# Designing a minibinder for the loops of a Nitrospirota chaperone

The site on this molecular chaperone from a Nitrospirota bacterium posed a mixed chemical problem. Its loops and neighbouring helices placed exposed backbone, hydrophobic side chains and charged groups close together, so a binder had to cover greasy surface while satisfying the polar atoms beside it.

Target sequence: MDIFCEEPEDRIRLYRIFSSLFINEPSDKQIIEAAKLFGITINETGDEIRGDYIQLFSNYAGQLLPYESLYNYEITDVPRVWGKATTDVQKSYRLAGVIIDEELDLVPDHISAELLFMCYLIENELIEMQSIFLRNHLCIWVPHFCDDIIDIAMSEFYHQIAAGLKAFILSECESFEILTEEL

Starting 69-residue minibinder: LKLKKAIAELRKVRIGGKEVTVVIINFYLENGDNVTYLILLDDDEDELDEDIDFEEEFERFLEAYEEFR

Co-folded model of the target and the binder:
């Protein structure tokens, strides 16, 4: 499998766009931009897509919890946000010289934060840290998180976004020669 | 950081193809910030565990939050 599709600018754009779609209800502009980039035919209104976001990810109604610590934890521990995966990503952020905001309502191992960290690592040409972060974090849990979205998304938009994110992360893992496994 | 109050609720969520119940705890801090904290329950638990010590969980959050800051 060729790796020529990982021009740094293209990788950064993909990580950034995917990150933006899991933070907040997507705007019409964000929906149009993502659909154009990924070749998604939109047959739904923006309100229908935002309604799907609410049932998928919102703090008050979401059926999915986009935090690594709930997918990647020691079997002998009670899984919790702010667990070992949270502290492991904080360590990675600090080693790379990143301080993830002073705002307490963003958990460091939220999918959006981890995807943006890859943008930082690519921009600063920290290739070994990219490999380590993919191996220890994104490759372990993001494909399974995407499968959960695919299983329950009501919108075609989020179905395709999840399928695209899964394919992108698996491609990134393969290009760094990281073995991945299904749940 | 000082805890002002904690509000907990149960929610059924999907993780790894399984439906599970989580305890969602919102820590409200004296400085006006709030933190969302989550604990997974076993597959057969569907009620708030009376054994959950919110101050102890807040201290676990603080240890994780402070560890690499």
């Amino acid at each position: 499998m060729d790796i020529f599709c990982e021009e740094p600018e293209d990788r950064i754009r993909l990580y950034r766009i995917f990150s933006s779609l899991f933070i907040n209800e997507p705007s019409d502009k964000q929906i149009i931009e993502a659909a154009k980039l990924f070749g998604i035919t939109i047959n739904e209104t923006g309100d229908e897509i935002r309604g799907d976001y609410i049932q998928l990810f919102s703090n008050y109604a979401g059926q999915l919890l986009p935090y690594e610590s709930l997918y990647n934890y020691e079997i002998t521990d009670v899984p919790r946000v702010w667990g070992k995966a949270t502290t492991d990503v904080q360590k990675s952020y600090r080693l790379a010289g990143v301080i993830i905001d002073e705002e307490l309502d963003l958990v460091p191992d939220h999918i959006s934060a981890e995807l943006l960290f890859m943008c930082y690592l690519i921009e600063n040409e920290l290739i070994e840290m990219q490999s380590i972060f993919l191996r220890n974090h994104l490759c372990i849990w993001v494909p399974h998180f995407c499968d959960d979205i695919i299983d329950i998304a009501m919108s075609e938009f989020y179905h395709q976004i999840a399928a695209g994110l899964k394919a992108f992360i698996l491609s990134e893992c393969e290009s760094f020669e990281i073995l991945t496994e299904e749940l | 950081l000082k805890l002002k109050k904690a509000i907990a609720e149960l929610r059924k969520v999907r993780i790894g193809g399984k439906e599970v119940t989580v305890v969602i705890i919102n820590f409200y801090l004296e400085n006006g910030d709030n933190v969302t904290y989550l604990i997974l329950l076993d597959d057969d638990e569907d009620e708030l565990d009376e054994d959950i010590d919110f101050e102890e969980e807040f201290e676990r959050f603080l240890e994780a939050y402070e560890e690499f800051r």

The binder's first strand made backbone hydrogen bonds with target Q63, and its third with target P79 and V81, while its helix lay against target R80 and W82. All structures and outcomes here came from computational prediction, and none from an assay. Each round changed the best design so far, called the template.

## Round 1: G16R

The predicted binding call for G16R was an improvement over the template. The loop glycine had offered only a backbone hydrogen bond to target D148. Arginine kept it, packed against target Y71 and H144, hydrogen-bonded to H144 and the Y71 backbone, and formed a salt bridge with target E181. Either these contacts or a less flexible loop could have helped. The change was carried forward.

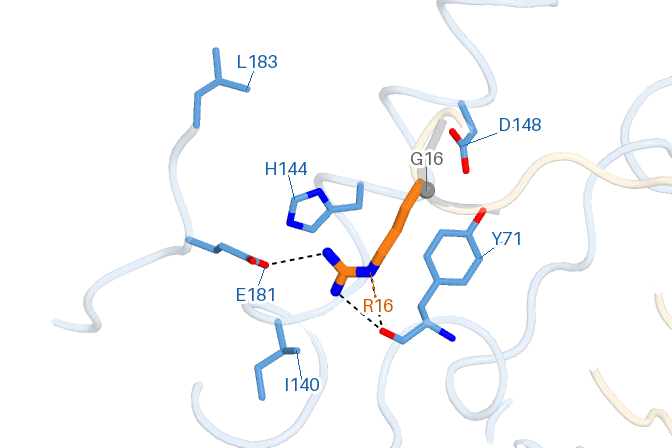
G16R near target Y71, H144, D148 and E181, with the old side chain gray, the new one orange and target residues blue. Throughout, dashed lines are the polar contacts of just the one model drawn; the discussion ignores those that don't recur across predictions.

## Round 2: R11S

When R11S was put into the binder, predicted affinity fell. From the first strand, arginine had hydrogen-bonded to the backbone of target N59, Y60 and G62 and rested against Y60 and A61. Serine kept no lasting contact, probably because it was too short to reach that loop. The template retained R11.

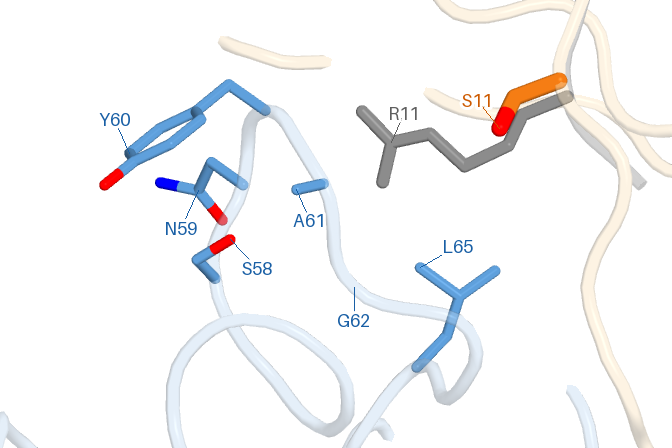
R11S beside the target loop from S58 to G62.

## Round 3: Y37K

Once Y37K was introduced, the modelled interaction weakened sharply. The third-strand tyrosine had hydrogen-bonded to target R80 and packed against both R80 and W82. Lysine only grazed R80, and neighbouring binder V35 and L38 also lost packing. Trading a ring for a positive charge beside an arginine plausibly explained the loss, and the change was dropped.

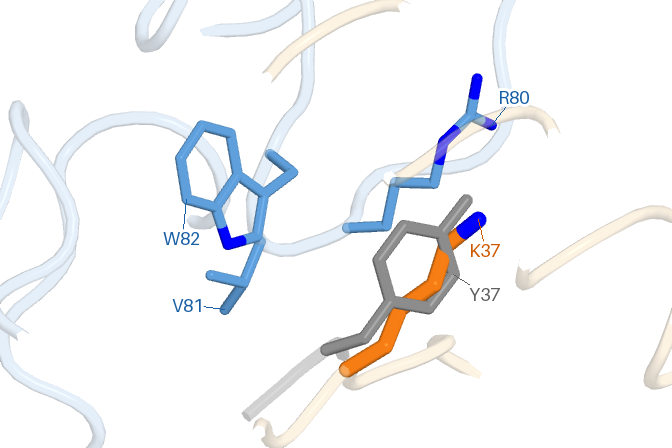
Y37K with target R80, V81 and W82.

## Round 4: Y37T and R69I

For Y37T with R69I, the call was weaker predicted binding. Threonine found a hydrogen bond to the backbone of target V81 but gave up tyrosine's contacts with R80 and W82. At the binder's C terminus, isoleucine lost arginine's faint contact with target D101. The missing ring seemed the likelier cause, although the changes were not separated. Neither was kept.

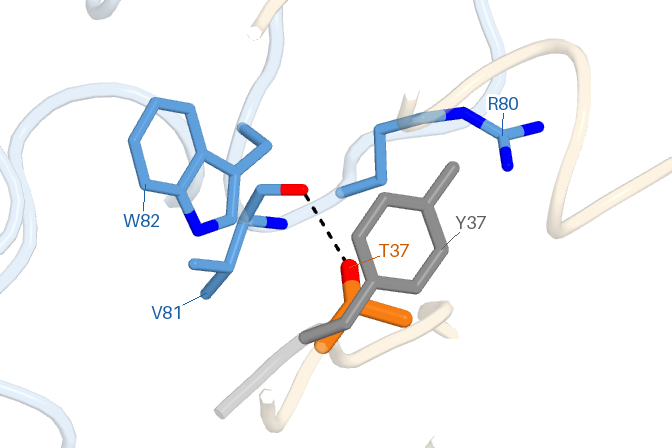
Y37T with target R80, V81 and W82.

## Round 5: E57V

When E57V went into the binder's helix, predicted affinity fell steeply. Glutamate had formed a salt bridge with target R80, whereas valine made no stable target contact. Binder V35 and Y65 also lost packing against target L104. The result suggested that R80 needed an acidic partner here, and E57 stayed.

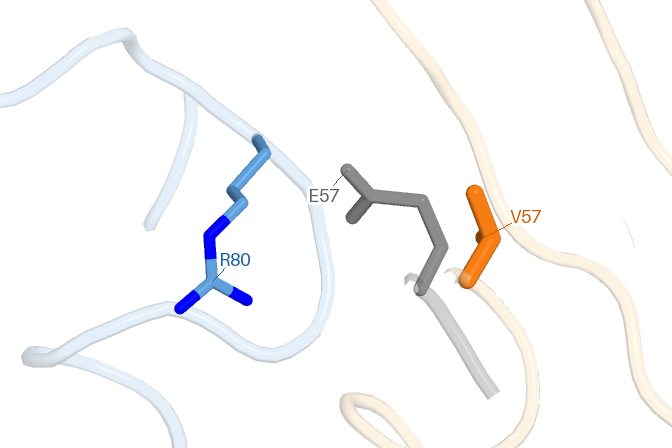
E57V beside target R80.

## Round 6: L1W and I15W

Once L1W and I15W were introduced, the computed interaction weakened. At the binder's N terminus, tryptophan lost leucine's contact with target L104. In the first strand, I15 had packed against target L70 and Y71; tryptophan instead met Y71 and Y73 and hydrogen-bonded to the L70 backbone. Binder R16 also lost its hydrogen bond to target H144. Either bulky ring could have been responsible, and both were discarded.

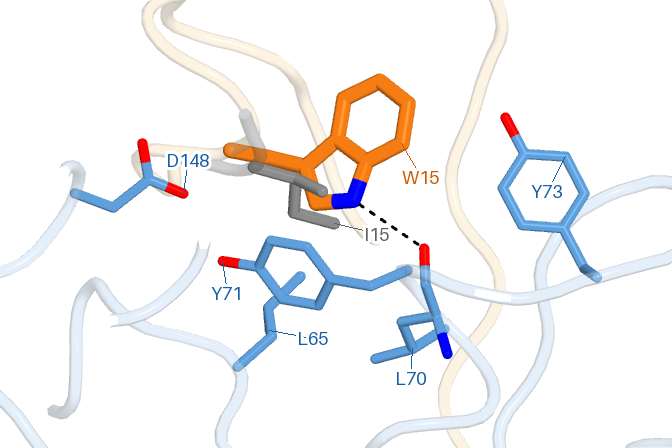
I15W among target L70, Y71 and Y73.

## Round 7: F61Y

F61Y was predicted to weaken binding relative to the template. Both rings packed from the helix against target W82, so that contact did not explain the result. Elsewhere, binder V35 lost target W82 and L104, and binder R11 lost target A61, hinting that the added hydroxyl shifted the fit. F61 was retained.

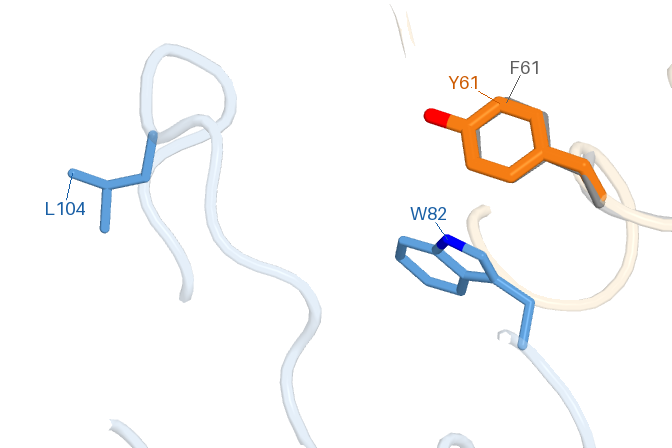
F61Y with target W82 and L104.

## Round 8: E67L

When E67L was put into the helix, predicted affinity roughly held. Leucine lay against target T87 as glutamate had, and added a hydrogen bond from its backbone to target Q90. The charge at this position appeared to matter little. The template kept E67.

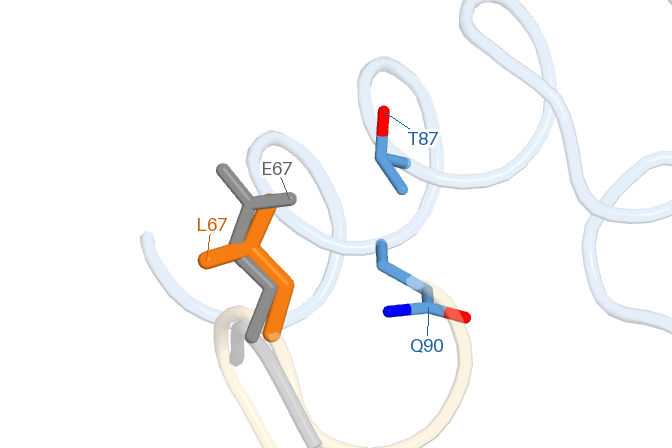
E67L near target T87 and Q90.

## Round 9: R60L

Once R60L was introduced, the modelled interaction remained about the same. The helix arginine had packed against target R80 despite their like charges, while leucine scarcely reached it. Relief of repulsion may have been offset by lost packing. The change was not adopted.

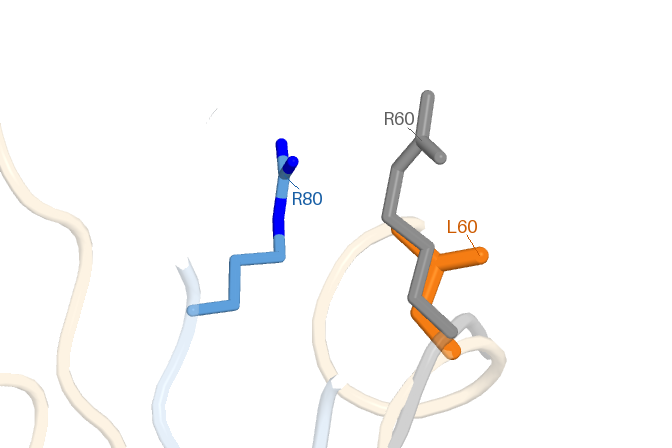
R60L beside target R80.

## Round 10: V13M

The call for V13M was much weaker predicted binding. The first-strand valine had rested against target Q63 and L65, and methionine added target L64. However, binder V35 and Y37 lost target W82, and binder L38 lost target Y67. The longer side chain may have displaced the third strand from its seat. V13 stayed.

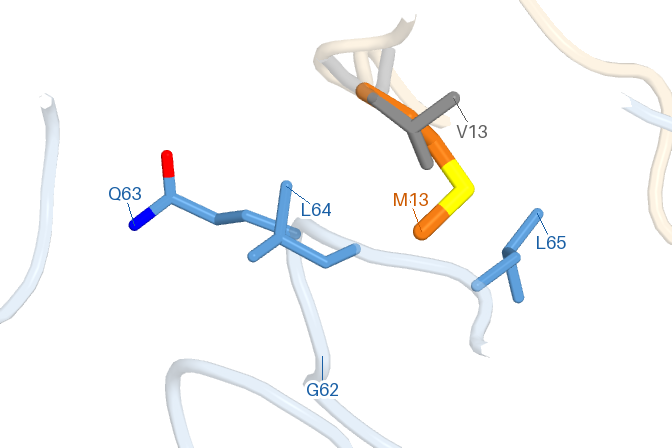
V13M against target Q63, L64 and L65.

## Round 11: A64V

When A64V was placed in the helix, predicted affinity rose. Valine preserved alanine's packing against target W82 and its backbone hydrogen bond to target Q90, while also reaching target G83 and T86. Binder R69 gained a hydrogen bond to Q90 too. The modest extra bulk probably filled spare room, and V64 joined the template.

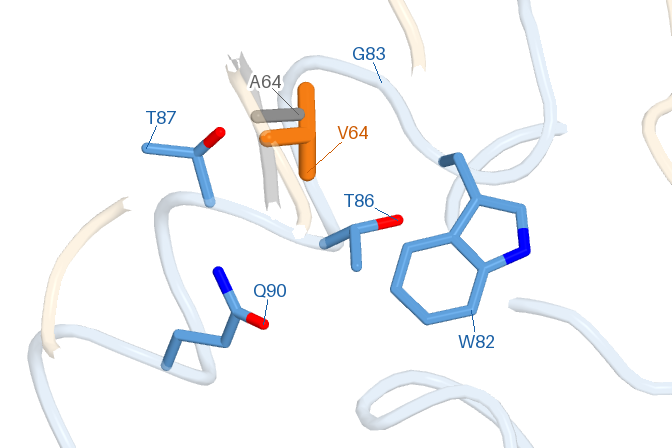
A64V among target W82, G83, T86 and Q90.

## Round 12: R11K and L38Y

Once R11K and L38Y were introduced, the computed interaction strengthened. Lysine kept the hydrogen bonds to the backbone of target Y60 and G62, but lost the bond to N59 and the packing against Y60. On the third strand, tyrosine kept leucine's contacts with target L65 and V81, including the backbone pairing, but lost target Y67. These contacts did not explain the gain, and neither change could be credited alone. Both were carried forward.

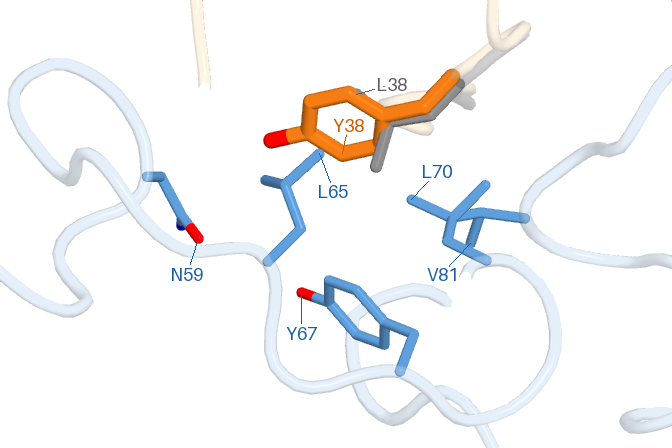
L38Y near target L65, Y67 and V81.

## Round 13: R60Y and F61Y

For R60Y with F61Y, predicted binding was far weaker than the template's. The helix tyrosines still packed against target R80 and W82, respectively, and the like-charge pairing was gone. Yet binder D33 and V35 lost target L104, and binder I39 lost target R80, although binder L40 gained target L70. F61Y had been unfavorable on an earlier template, so the loss could not be assigned to R60Y alone. Neither was kept.

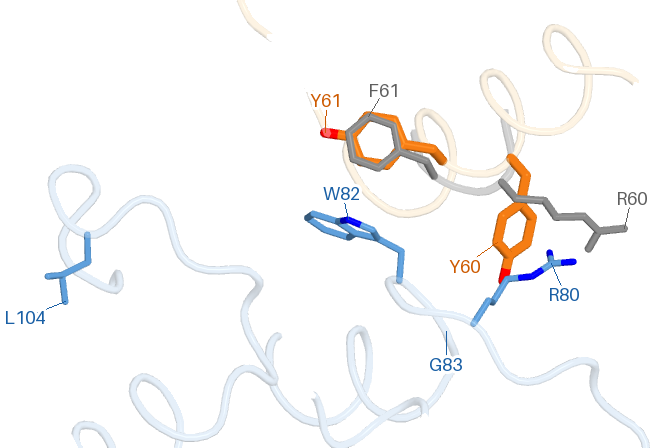
R60Y and F61Y with target R80, W82 and L104.

## Round 14: Y65L

When Y65L was put into the helix, predicted affinity dropped sharply. Leucine still touched target W82 and L104 but lost tyrosine's hydrogen bond to the backbone of target E102. Binder R69 also lost its bond to target Q90. Tyrosine's reach and hydroxyl probably helped seat this end of the helix, and Y65 remained.

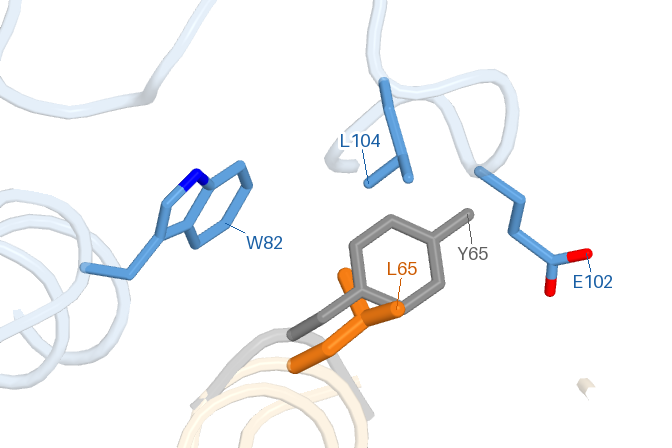
Y65L with target W82, E102 and L104.

## Round 15: R16S

Once R16S was introduced, the modelled interaction persisted almost unaltered. Serine kept the backbone hydrogen bond to target D148 but shed arginine's contacts with target Y71 and H144; the salt bridge to target E181 was already absent from the template. Those contacts therefore seemed dispensable by this stage, and the first round's gain may have owed something to simply replacing glycine. The template kept R16.

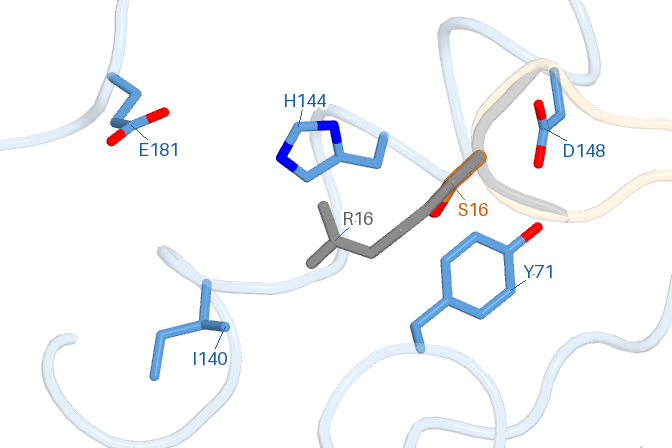
R16S near target Y71, H144 and D148.

## The final design: R11K, G16R, L38Y and A64V

The best design was the template from round 12. It was predicted to bind far better than the start, with a confidently modelled interface.

Final sequence: LKLKKAIAELKKVRIRGKEVTVVIINFYLENGDNVTYYILLDDDEDELDEDIDFEEEFERFLEVYEEFR

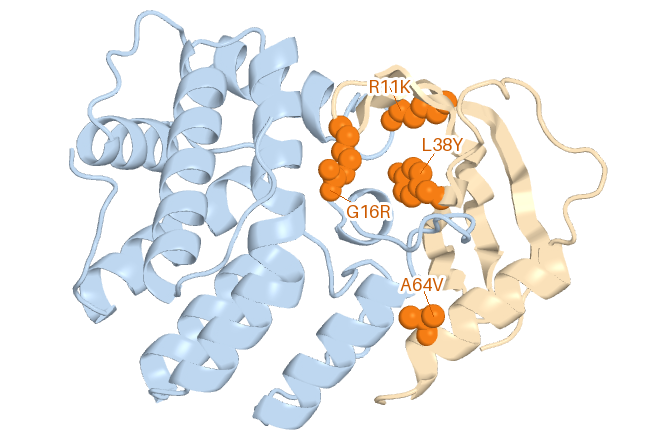
The final complex, with the target pale blue, the binder pale orange and the side chains changed from the start as orange spheres.

## What this target wanted from a binder

The predictions favored strands paired with the target backbone at Q63, P79 and V81, together with close coverage of target R80 and W82. On the binder, that meant an acid at 57, tyrosines able to pack and hydrogen-bond at 37 and 65, phenylalanine at 61, and compact valines at 13 and 64. A long basic side chain at binder position 11 suited the backbone around target Y60, while tyrosine at 38 was tested only alongside K11. Binder position 16 accepted arginine or serine, and positions 60 and 67 tolerated leucine.

The predictions argued against removing the binder's acid at 57 or its rings at 37 and 65, shortening 11 to serine, lengthening 13 to methionine, adding a hydroxyl at 61, or placing tryptophans at both 1 and 15. An added local contact did not guarantee better predicted binding, so each change had to be judged across the whole interface.